# Editing a nanobody against a PqqD family protein

The target is a PqqD family protein from unclassified Theionarchaea.

Target sequence, possibly a single domain: MNVSDTDVFKALTELIVMSEEEDGIYLYNFNTGREYTTNNTGKEILELCGDKTVREIAEIMAERHEGDFDFVLQDVKNFFEMVLEAGFVEKGDTE

Starting nanobody, numbered sequentially along the chain: QVQLVESGGGLVQAGGSLRLSCTASGRTSSIKSMAWFRQAPGKERDRVSAIEWVFEFKWYHDSVKGRFTISRDNAKNTVYLQMNSLKPEDTAVYYCAASRNPNPEPPEGYDYWGQGTQVTVSS

Backbone model:
């Protein structure tokens, strides 16, 4: 599965549990039994998704964390590849 | 050119705990994930736990969930495996592995391997 700059992702809220943890967020998918925990940076990306493109999220994250945009963009793409593959998000409508 | 050095193995009674450490050195900027594998005599090398480097996505084999915890020291290029409530069936050589892929296929997707550390759990 490929993630592009213009993709918008939404959490599969009807199929998953998302539970805030002290150091991030816990994710569980009822259909697959897949279970992940991610850190506060991953939690932040999940909070930003739903109505923003991958590129917009990367712009926000690079500014907040004073990071190189191209590296941050690749990290955000890798993030969505993992959560898409694990069944925690789906592609939404392009914005 | 990444070197992985494990430590923390040893002999422990059933129900006890051990903490394994794995420190990476060399071209560590290429590392995107790390994992612990184990291999008991006559068995295949199995992935026990893994951690993705940036977002710290963590994975555990079903046989260790709730007992083992993988973690990372942000300052040290080091991952840990805290092993609690140890059982004799946890006896194995534990290997640290690292990958340039954030979600590698085990074991073939792991590019670098340590020499292993023995964990022995006596009844």
């Amino acid at each position: 599965m490929n993630v592009s700059d213009t993709d918008v992702f939404k959490a599969l809220t009807e199929l998953i549990v998302m539970s805030e943890e002290e150091d991030g967020i816990y994710l569980y998918n009822f259909n697959t039994g897949r279970e992940y925990t991610t850190n506060n940076t991953g939690k932040e990306i999940l909070e930003l998704c739903g109505d923003k493109t991958v590129r917009e999220i990367a712009e926000i994250m690079a500014e907040r964390h004073e990071g190189d945009f191209d590296f941050v963009l690749q990290d955000v793409k890798n993030f969505f590849e993992m959560v898409l593959e694990a069944g925690f998000v789906e592609k939404g409508d392009t914005e | 050119q990444v070197q992985l050095v494990e430590s923390g193995g040893g002999l422990v009674q059933a129900g006890g705990s051990l903490r394994l450490s794995c420190t990476a050195s060399g071209r560590t900027s290429s590392i995107k994930s790390m994992a612990w594998f184990r291999q008991a005599p006559g068995k295949e090398r199995d992935r026990v736990s893994a951690i993705e480097w940036v977002f710290e996505f963590k994975w555990y084999h079903d046989s260790v969930k709730g007992r083992f915890t993988i973690s990372r020291d942000n300052a040290k290029n080091t991952v840990y495996l805290q092993m609690n409530s140890l059982k004799p069936e946890d006896t194995a050589v534990y290997y640290c592995a690292a990958s340039r892929n954030p979600n590698p296929e085990p074991p073939e997707g792991y590019d670098y391997w340590g020499q292993g550390t023995q964990v022995t759990v006596s009844s």

All structures and outcomes here are computational predictions, not laboratory measurements.

## CDR2 and the tip of CDR3

Problem 1. Briefly: p.Phe55Pro in CDR2 with p.Pro102Gly in CDR3, and predicted binding?

Solution. The pair impairs it, and no reliable pose emerges. In the parent, the best design so far, Phe55 packs against target Thr41, Ile45, Asp75 and Phe79 and makes backbone hydrogen bonds with target Thr38 and Asn39. Pro102 rests on target Asn78. Proline at 55 removes both a ring and a backbone NH, while glycine may loosen CDR3.

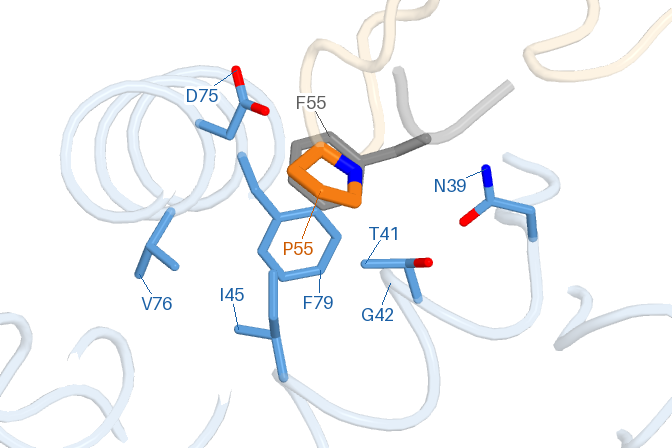
Edit p.Phe55Pro near target Asn39, Ile45 and Phe79, with the old side chain gray, the new one orange and target residues blue. In every panel, a dashed line is a polar contact in that particular model; the discussion ignores those that don't recur across predictions.

Problem 2. How does p.Glu56Lys change predicted affinity?

Solution. It probably lowers it. Binder Glu56 lies against target Asn39, and with lysine the model cannot place the nanobody convincingly. Charge reversal may be responsible, but one contact with a neutral residue does not explain the loss.

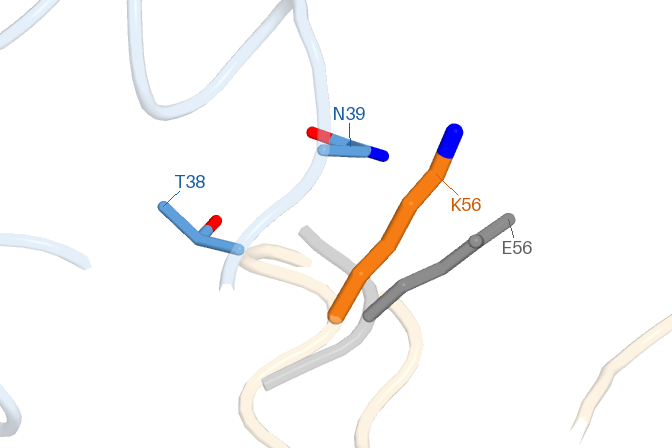
Edit p.Glu56Lys, overlaid on the parent's pose, beside target Thr38 and Asn39.

Problem 3. Should I expect p.Phe55Gln with p.Phe57Asp to leave binding intact, or change it?

Solution. Expect a change for the worse, with an uncertain pose. The parent's Phe57 covers target Tyr36, Thr38, Phe79, Met82 and Val83. Both rings give way to polar groups, which are probably costly to bury against largely hydrophobic surfaces.

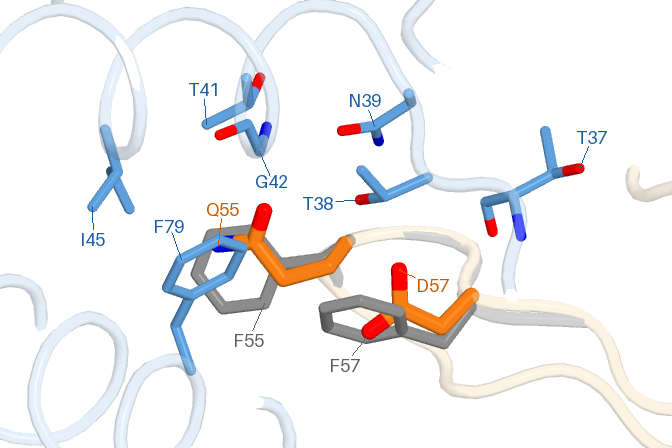
Edits p.Phe55Gln and p.Phe57Asp, overlaid on the parent's pose, near target Thr38, Ile45 and Phe79.

Problem 4. Is predicted binding worse or better with p.Phe55Leu and p.Asn103Phe?

Solution. Worse, and the pose is unreliable. Leucine keeps binder position 55 hydrophobic but may fill its site less well than a flat ring. In CDR3, Asn103 touches target Met82, where phenylalanine could be too bulky. Either edit could be responsible.

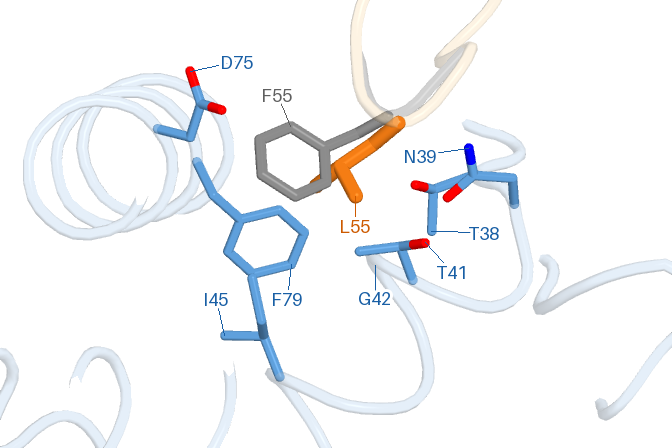
Edit p.Phe55Leu, overlaid on the parent's pose, among target Thr41, Ile45 and Phe79.

Problem 5. How does the p.Val54Ser, p.Lys58Arg variant stack up against the parent on predicted binding?

Solution. Behind it, without a dependable pose. The parent's Val54 touches target Asp75 and makes a backbone hydrogen bond to target Asn39, while its Lys58 pairs backbone to backbone with target Thr37. Both bonds remain chemically possible, so serine's lack of branching or arginine's bulk may matter instead.

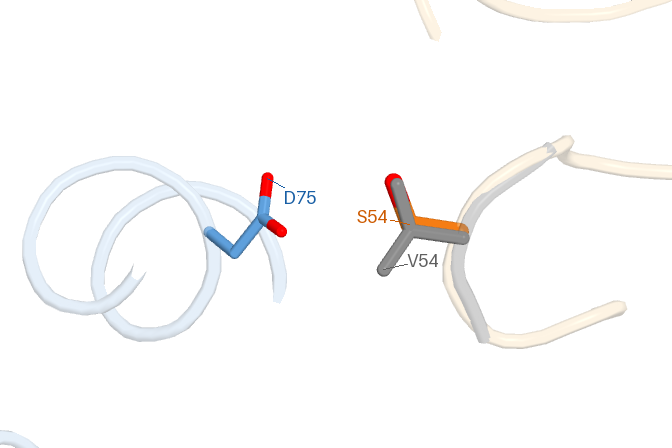
Edit p.Val54Ser beside target Asp75.

Problem 6. Briefly: p.Phe55Met with p.Phe57Trp, and modelled binding?

Solution. They impair it, leaving the placement in doubt. Both parent rings touch target Phe79, and both replacements are hydrophobic, so hydrophobicity alone seems insufficient. Methionine is more flexible than the ring it replaces, and tryptophan may crowd the space by target Tyr36 and Met82.

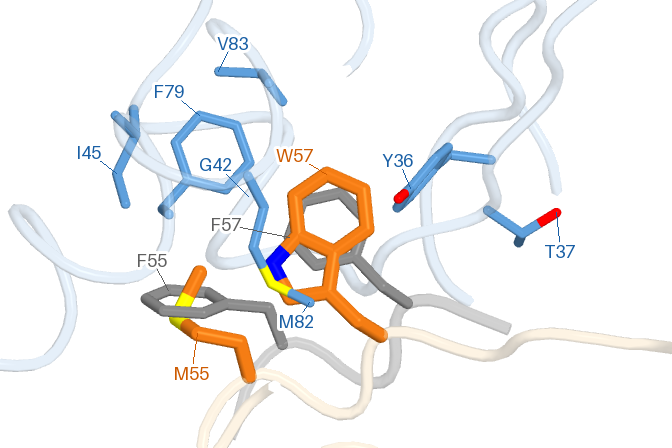
Edits p.Phe55Met and p.Phe57Trp near target Tyr36, Ile45, Phe79 and Met82.

Problem 7. How do p.Phe55Lys and p.Phe57Lys change predicted affinity?

Solution. They probably lower it, and no trustworthy complex forms in the model. Although target Asp75 is nearby, the original rings also cover target Ile45, Phe79 and Met82, which offer little to compensate a buried positive charge.

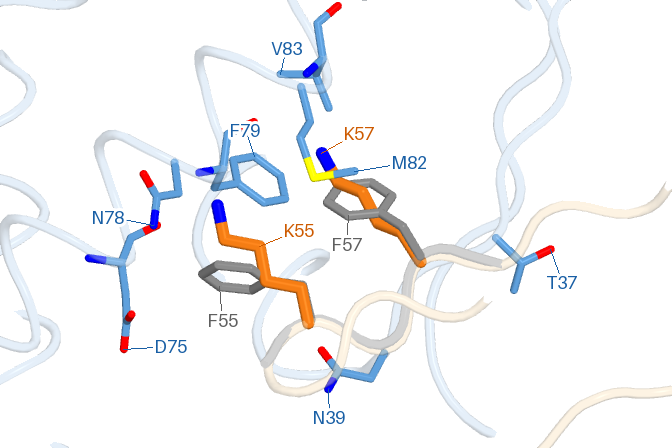
Edits p.Phe55Lys and p.Phe57Lys, overlaid on the parent's pose, near target Asp75, Phe79 and Met82.

Problem 8. Should I expect p.Val54Thr with p.Phe57Val to leave binding intact, or change it?

Solution. Expect a change for the better. Binder Thr54, branched like valine, keeps the contacts with target Asn39 and Asp75. Binder Val57 retains target Tyr36, Phe79 and Met82 but gives up Thr38 and Val83. Binder Phe55 gains another backbone hydrogen bond to target Asn39, suggesting that CDR2 settles more snugly. Credit is unresolved, and both edits carry forward.

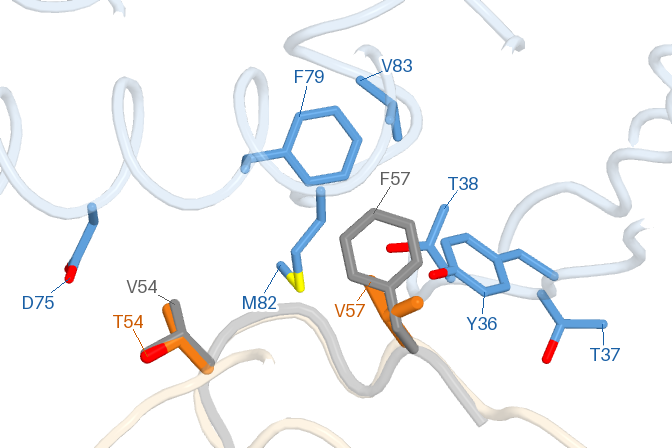
Edits p.Phe57Val and p.Val54Thr near target Tyr36, Asp75, Phe79 and Met82.

## CDR3 and CDR2 along the target's strand and helices

Problem 9. Is predicted binding worse or better with p.Arg100Leu and p.Glu105Phe, both in CDR3?

Solution. Better. Binder position 100 has no stable target contact before or after. Glu105 had none either, but Phe105 lies against target Arg34 and Tyr36, plausible partners for an aromatic ring. Binder Pro104 also gains target Tyr36 and Met82, while binder Glu56 slips from target Asn39 and binder Val57 from target Phe79. The new CDR3 packing may explain the gain, though neither edit is isolated. Both enter the parent.

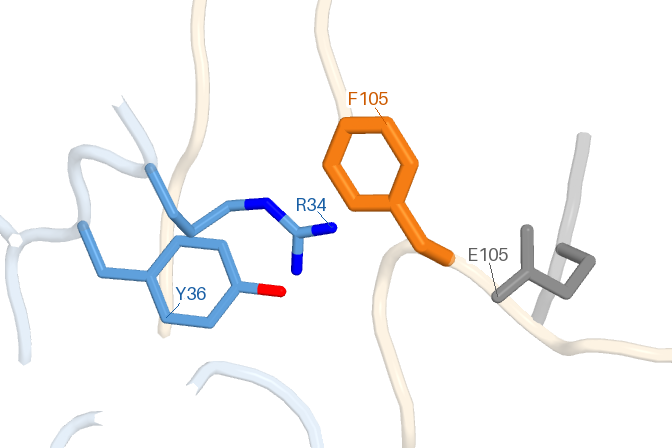
Edit p.Glu105Phe beside target Arg34 and Tyr36, with the old binder overlaid on the new pose.

Problem 10. How does the p.Thr54Ile, p.Phe55Ile variant stack up against the parent on predicted binding?

Solution. Behind it. Binder Thr54 only grazes the target in this parent, and Ile54 makes a backbone hydrogen bond to target Asn39. Binder Ile55 keeps target Asn39, Thr41 and Phe79 but loses Gly42, Ile45, Asp75 and the hydrogen bond to Thr38. The shorter side chain apparently cannot span the site.

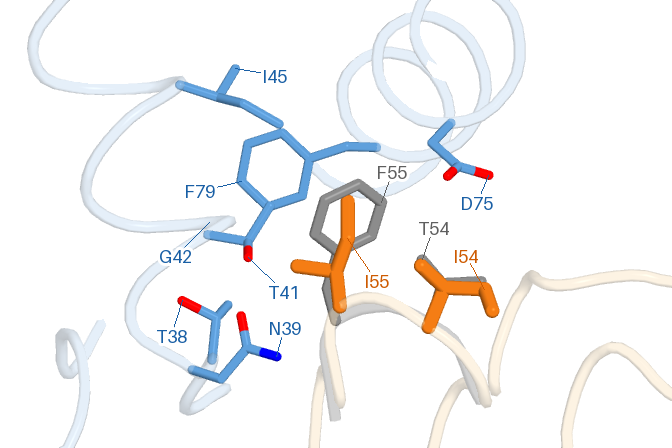
Edits p.Phe55Ile and p.Thr54Ile near target Asn39, Ile45 and Phe79.

Problem 11. Briefly: p.Glu56Asp with p.Phe105Pro, and predicted binding?

Solution. They impair it. Binder Asp56 packs against target Asn39, which Glu56 only brushed, and binder Thr54 and Val57 regain target Asp75 and Phe79, respectively. However, binder Pro105 loses target Arg34 and Tyr36, and binder Pro104 leaves target Tyr36 and Met82. The lost CDR3 packing probably outweighs the CDR2 gains.

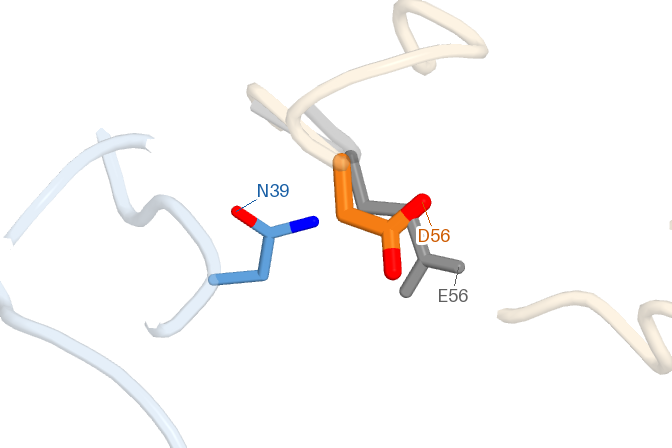
Edit p.Glu56Asp beside target Asn39.

Problem 12. How do p.Trp59His in CDR2 and p.Asn103Tyr change predicted affinity?

Solution. They probably lower it sharply. Binder His59 still meets target Tyr36, with a smaller ring than tryptophan's. Binder Tyr103 trades asparagine's hydrogen bond to target Glu85 for packing on target Asn78 and Met82. Binder Glu56 and Val57 regain contacts, but binder Glu52 and Pro104 lose target Met82, and Pro104 also leaves target Tyr36. The larger residue at 103 may displace its neighbours.

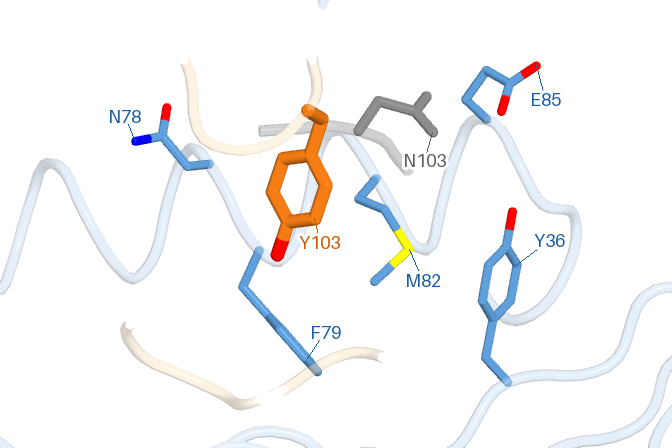
Edit p.Asn103Tyr near target Asn78, Met82 and Glu85.

Problem 13. Should I expect p.Phe55Ala with p.Asn103Asp to leave binding intact, or change it?

Solution. Expect a large change for the worse, with no credible pose. Alanine's methyl group cannot cover target Thr41, Ile45 and Phe79 as the ring does. Aspartate puts a negative charge where the parent hydrogen bonds to target Glu85, so repulsion may add to the loss.

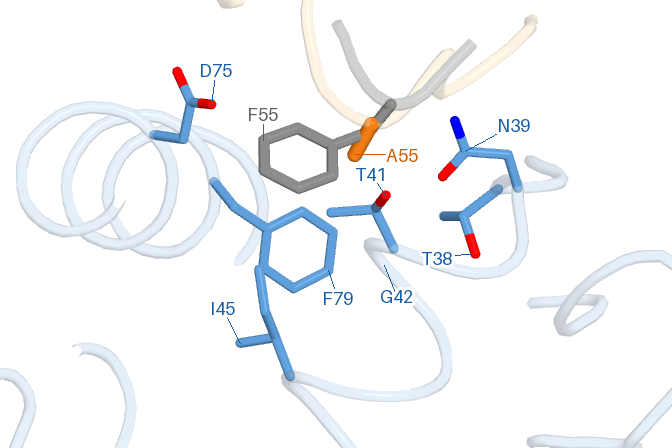
Edit p.Phe55Ala among target Thr41, Ile45 and Phe79.

Problem 14. Is predicted binding worse or better with p.Val57Ala?

Solution. Much worse. Binder Val57 touches target Tyr36 and Met82, whereas alanine reaches only Met82. Binder Phe55 also loses its backbone hydrogen bond to target Thr38. This lone edit suggests that valine's two methyl groups both fill space and help seat CDR2.

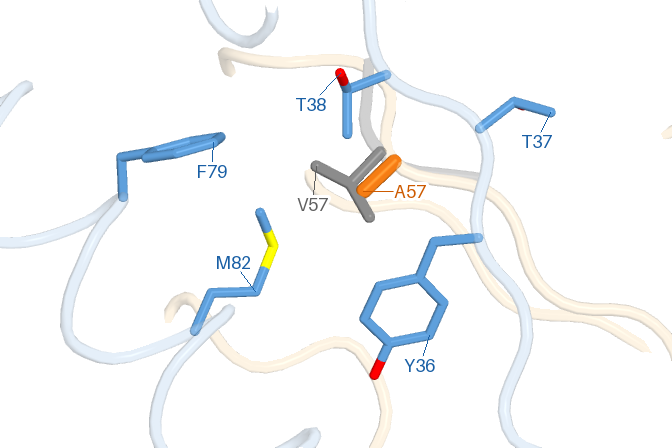
Edit p.Val57Ala near target Tyr36, Thr38 and Met82.

Problem 15. How does the variant with p.Glu52Ser in CDR2 and p.Phe105Tyr stack up against the parent on predicted binding?

Solution. Far behind it, and its pose is doubtful. Serine may be too short to reach target Met82 as binder Glu52 does. Tyrosine adds a hydroxyl that may fit poorly beside target Arg34 and Tyr36. The two effects cannot be separated.

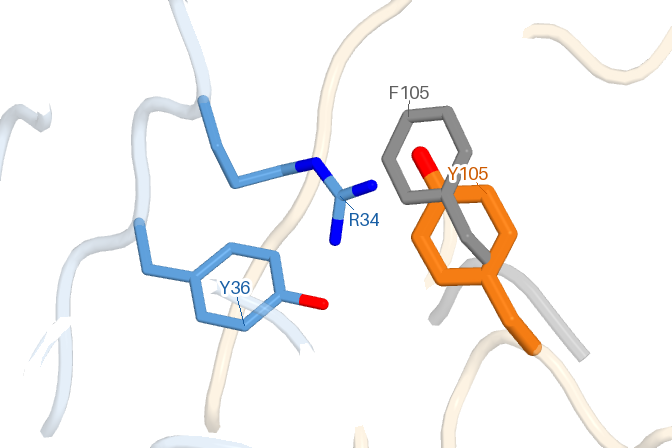
Edit p.Phe105Tyr beside target Arg34 and Tyr36.

Problem 16. Briefly: p.Glu56Gln with p.Lys58Gln, and modelled binding?

Solution. They impair it severely, and the model finds no convincing placement. The parent's Glu56 only skims target Thr37, Thr38 and Asn39, and its Lys58 bonds to target Thr37 through the backbone. Those contacts do not explain so large a loss. The two charges might help hold CDR2 in shape.

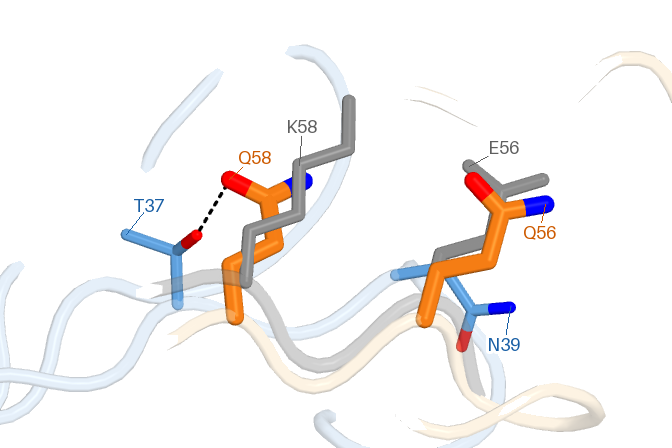
Edits p.Lys58Gln and p.Glu56Gln near target Thr37 and Asn39.

## Across the three CDR loops

Problem 17. How do p.Ser33Ala in CDR1 and p.Asn101Gln in CDR3 change predicted affinity?

Solution. They probably raise it. Neither binder position makes a lasting target contact before or after, so contacts offer no explanation. Removing a hydroxyl or lengthening an amide side chain might subtly reshape the loops. Both edits carry forward.

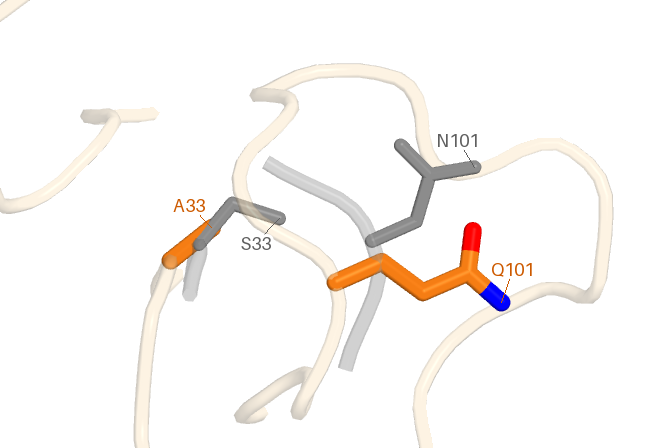
Edits p.Ser33Ala and p.Asn101Gln, with no target residue close enough to draw.

Problem 18. Should I expect p.Trp53Leu in CDR2 to leave binding intact, or change it?

Solution. Expect a change for the better. Neither tryptophan nor leucine touches the target consistently, so the benefit is presumably indirect. A smaller hydrophobic side chain may let CDR2 adopt its bound shape more easily. The edit joins the parent.

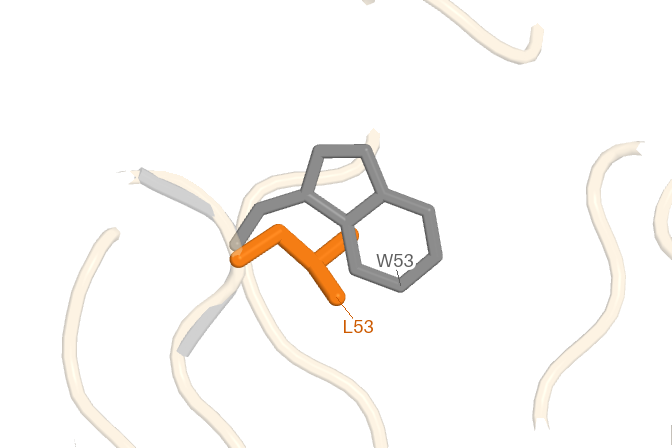
Edit p.Trp53Leu, with no target residue close enough to draw.

Problem 19. Is predicted binding worse or better with p.Lys58Arg and p.Asn103Met?

Solution. Much worse. Binder Arg58 keeps the backbone pairing with target Thr37, and binder Met103 touches target Met82, as Asn103 does in this parent. Binder Thr54 gains a backbone hydrogen bond to target Asn39. However, binder Pro104 and Phe105 both leave target Tyr36, and Pro104 also loses target Met82. Methionine may shift CDR3, though arginine could contribute.

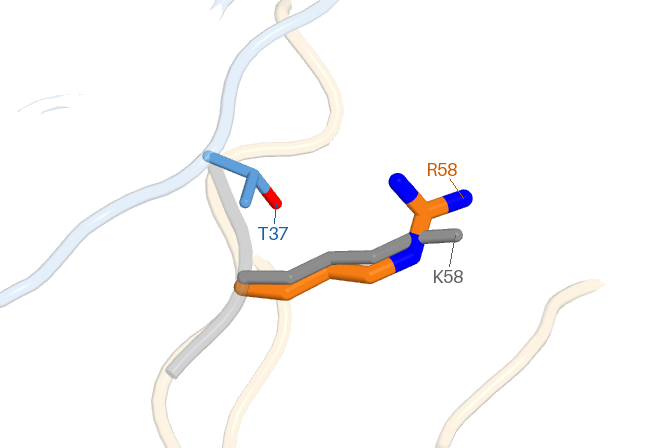
Edit p.Lys58Arg beside target Thr37.

## The whole interface

The best design comes from trial 18 and carries p.Ser33Ala, p.Trp53Leu, p.Val54Thr, p.Phe57Val, p.Arg100Leu, p.Asn101Gln and p.Glu105Phe. Its predicted binding is far better than that of the starting nanobody, and its interface is modelled with confidence.

Final sequence: QVQLVESGGGLVQAGGSLRLSCTASGRTSSIKAMAWFRQAPGKERDRVSAIELTFEVKWYHDSVKGRFTISRDNAKNTVYLQMNSLKPEDTAVYYCAASLQPNPFPPEGYDYWGQGTQVTVSS

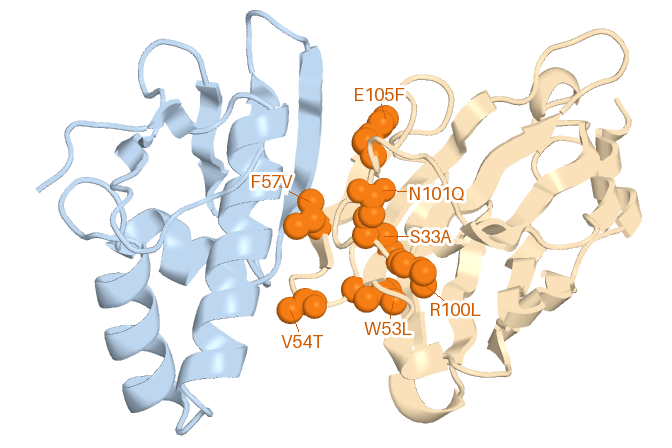
The final complex, with the target pale blue, the binder pale orange and side chains that differ from the start as orange spheres.

In CDR2, the predictions favor phenylalanine at binder position 55, against target Thr41, Ile45, Asp75 and Phe79. Every replacement fares worse, although each comes with a second edit. Position 57 suits a compact hydrophobic residue such as valine against target Tyr36 and Met82. The backbone of binder Phe55 and Lys58 should stay hydrogen bonded along target Thr37 to Asn39, with Glu52, Glu56 and Trp59 retained around it.

In CDR3, the predictions favor Pro104 and Phe105 over target Tyr36, reaching target Met82 and Arg34, respectively, with Pro102 on target Asn78 and a small, neutral Asn103. Away from direct contact, they favor leucine at binder position 53. In the final model, binder framework Lys65 also forms a salt bridge with target Glu35, while binder Asp62 places a like charge nearby; neither position is tested.

The predictions argue against charged residues at binder positions 55 and 57, alanine at 57, lysine at 56, replacing Lys58, and bulky or acidic residues at 103. Of these, only the alanine and lysine edits are tested alone. Added contacts elsewhere do not appear to make up for pulling CDR3 off target Tyr36.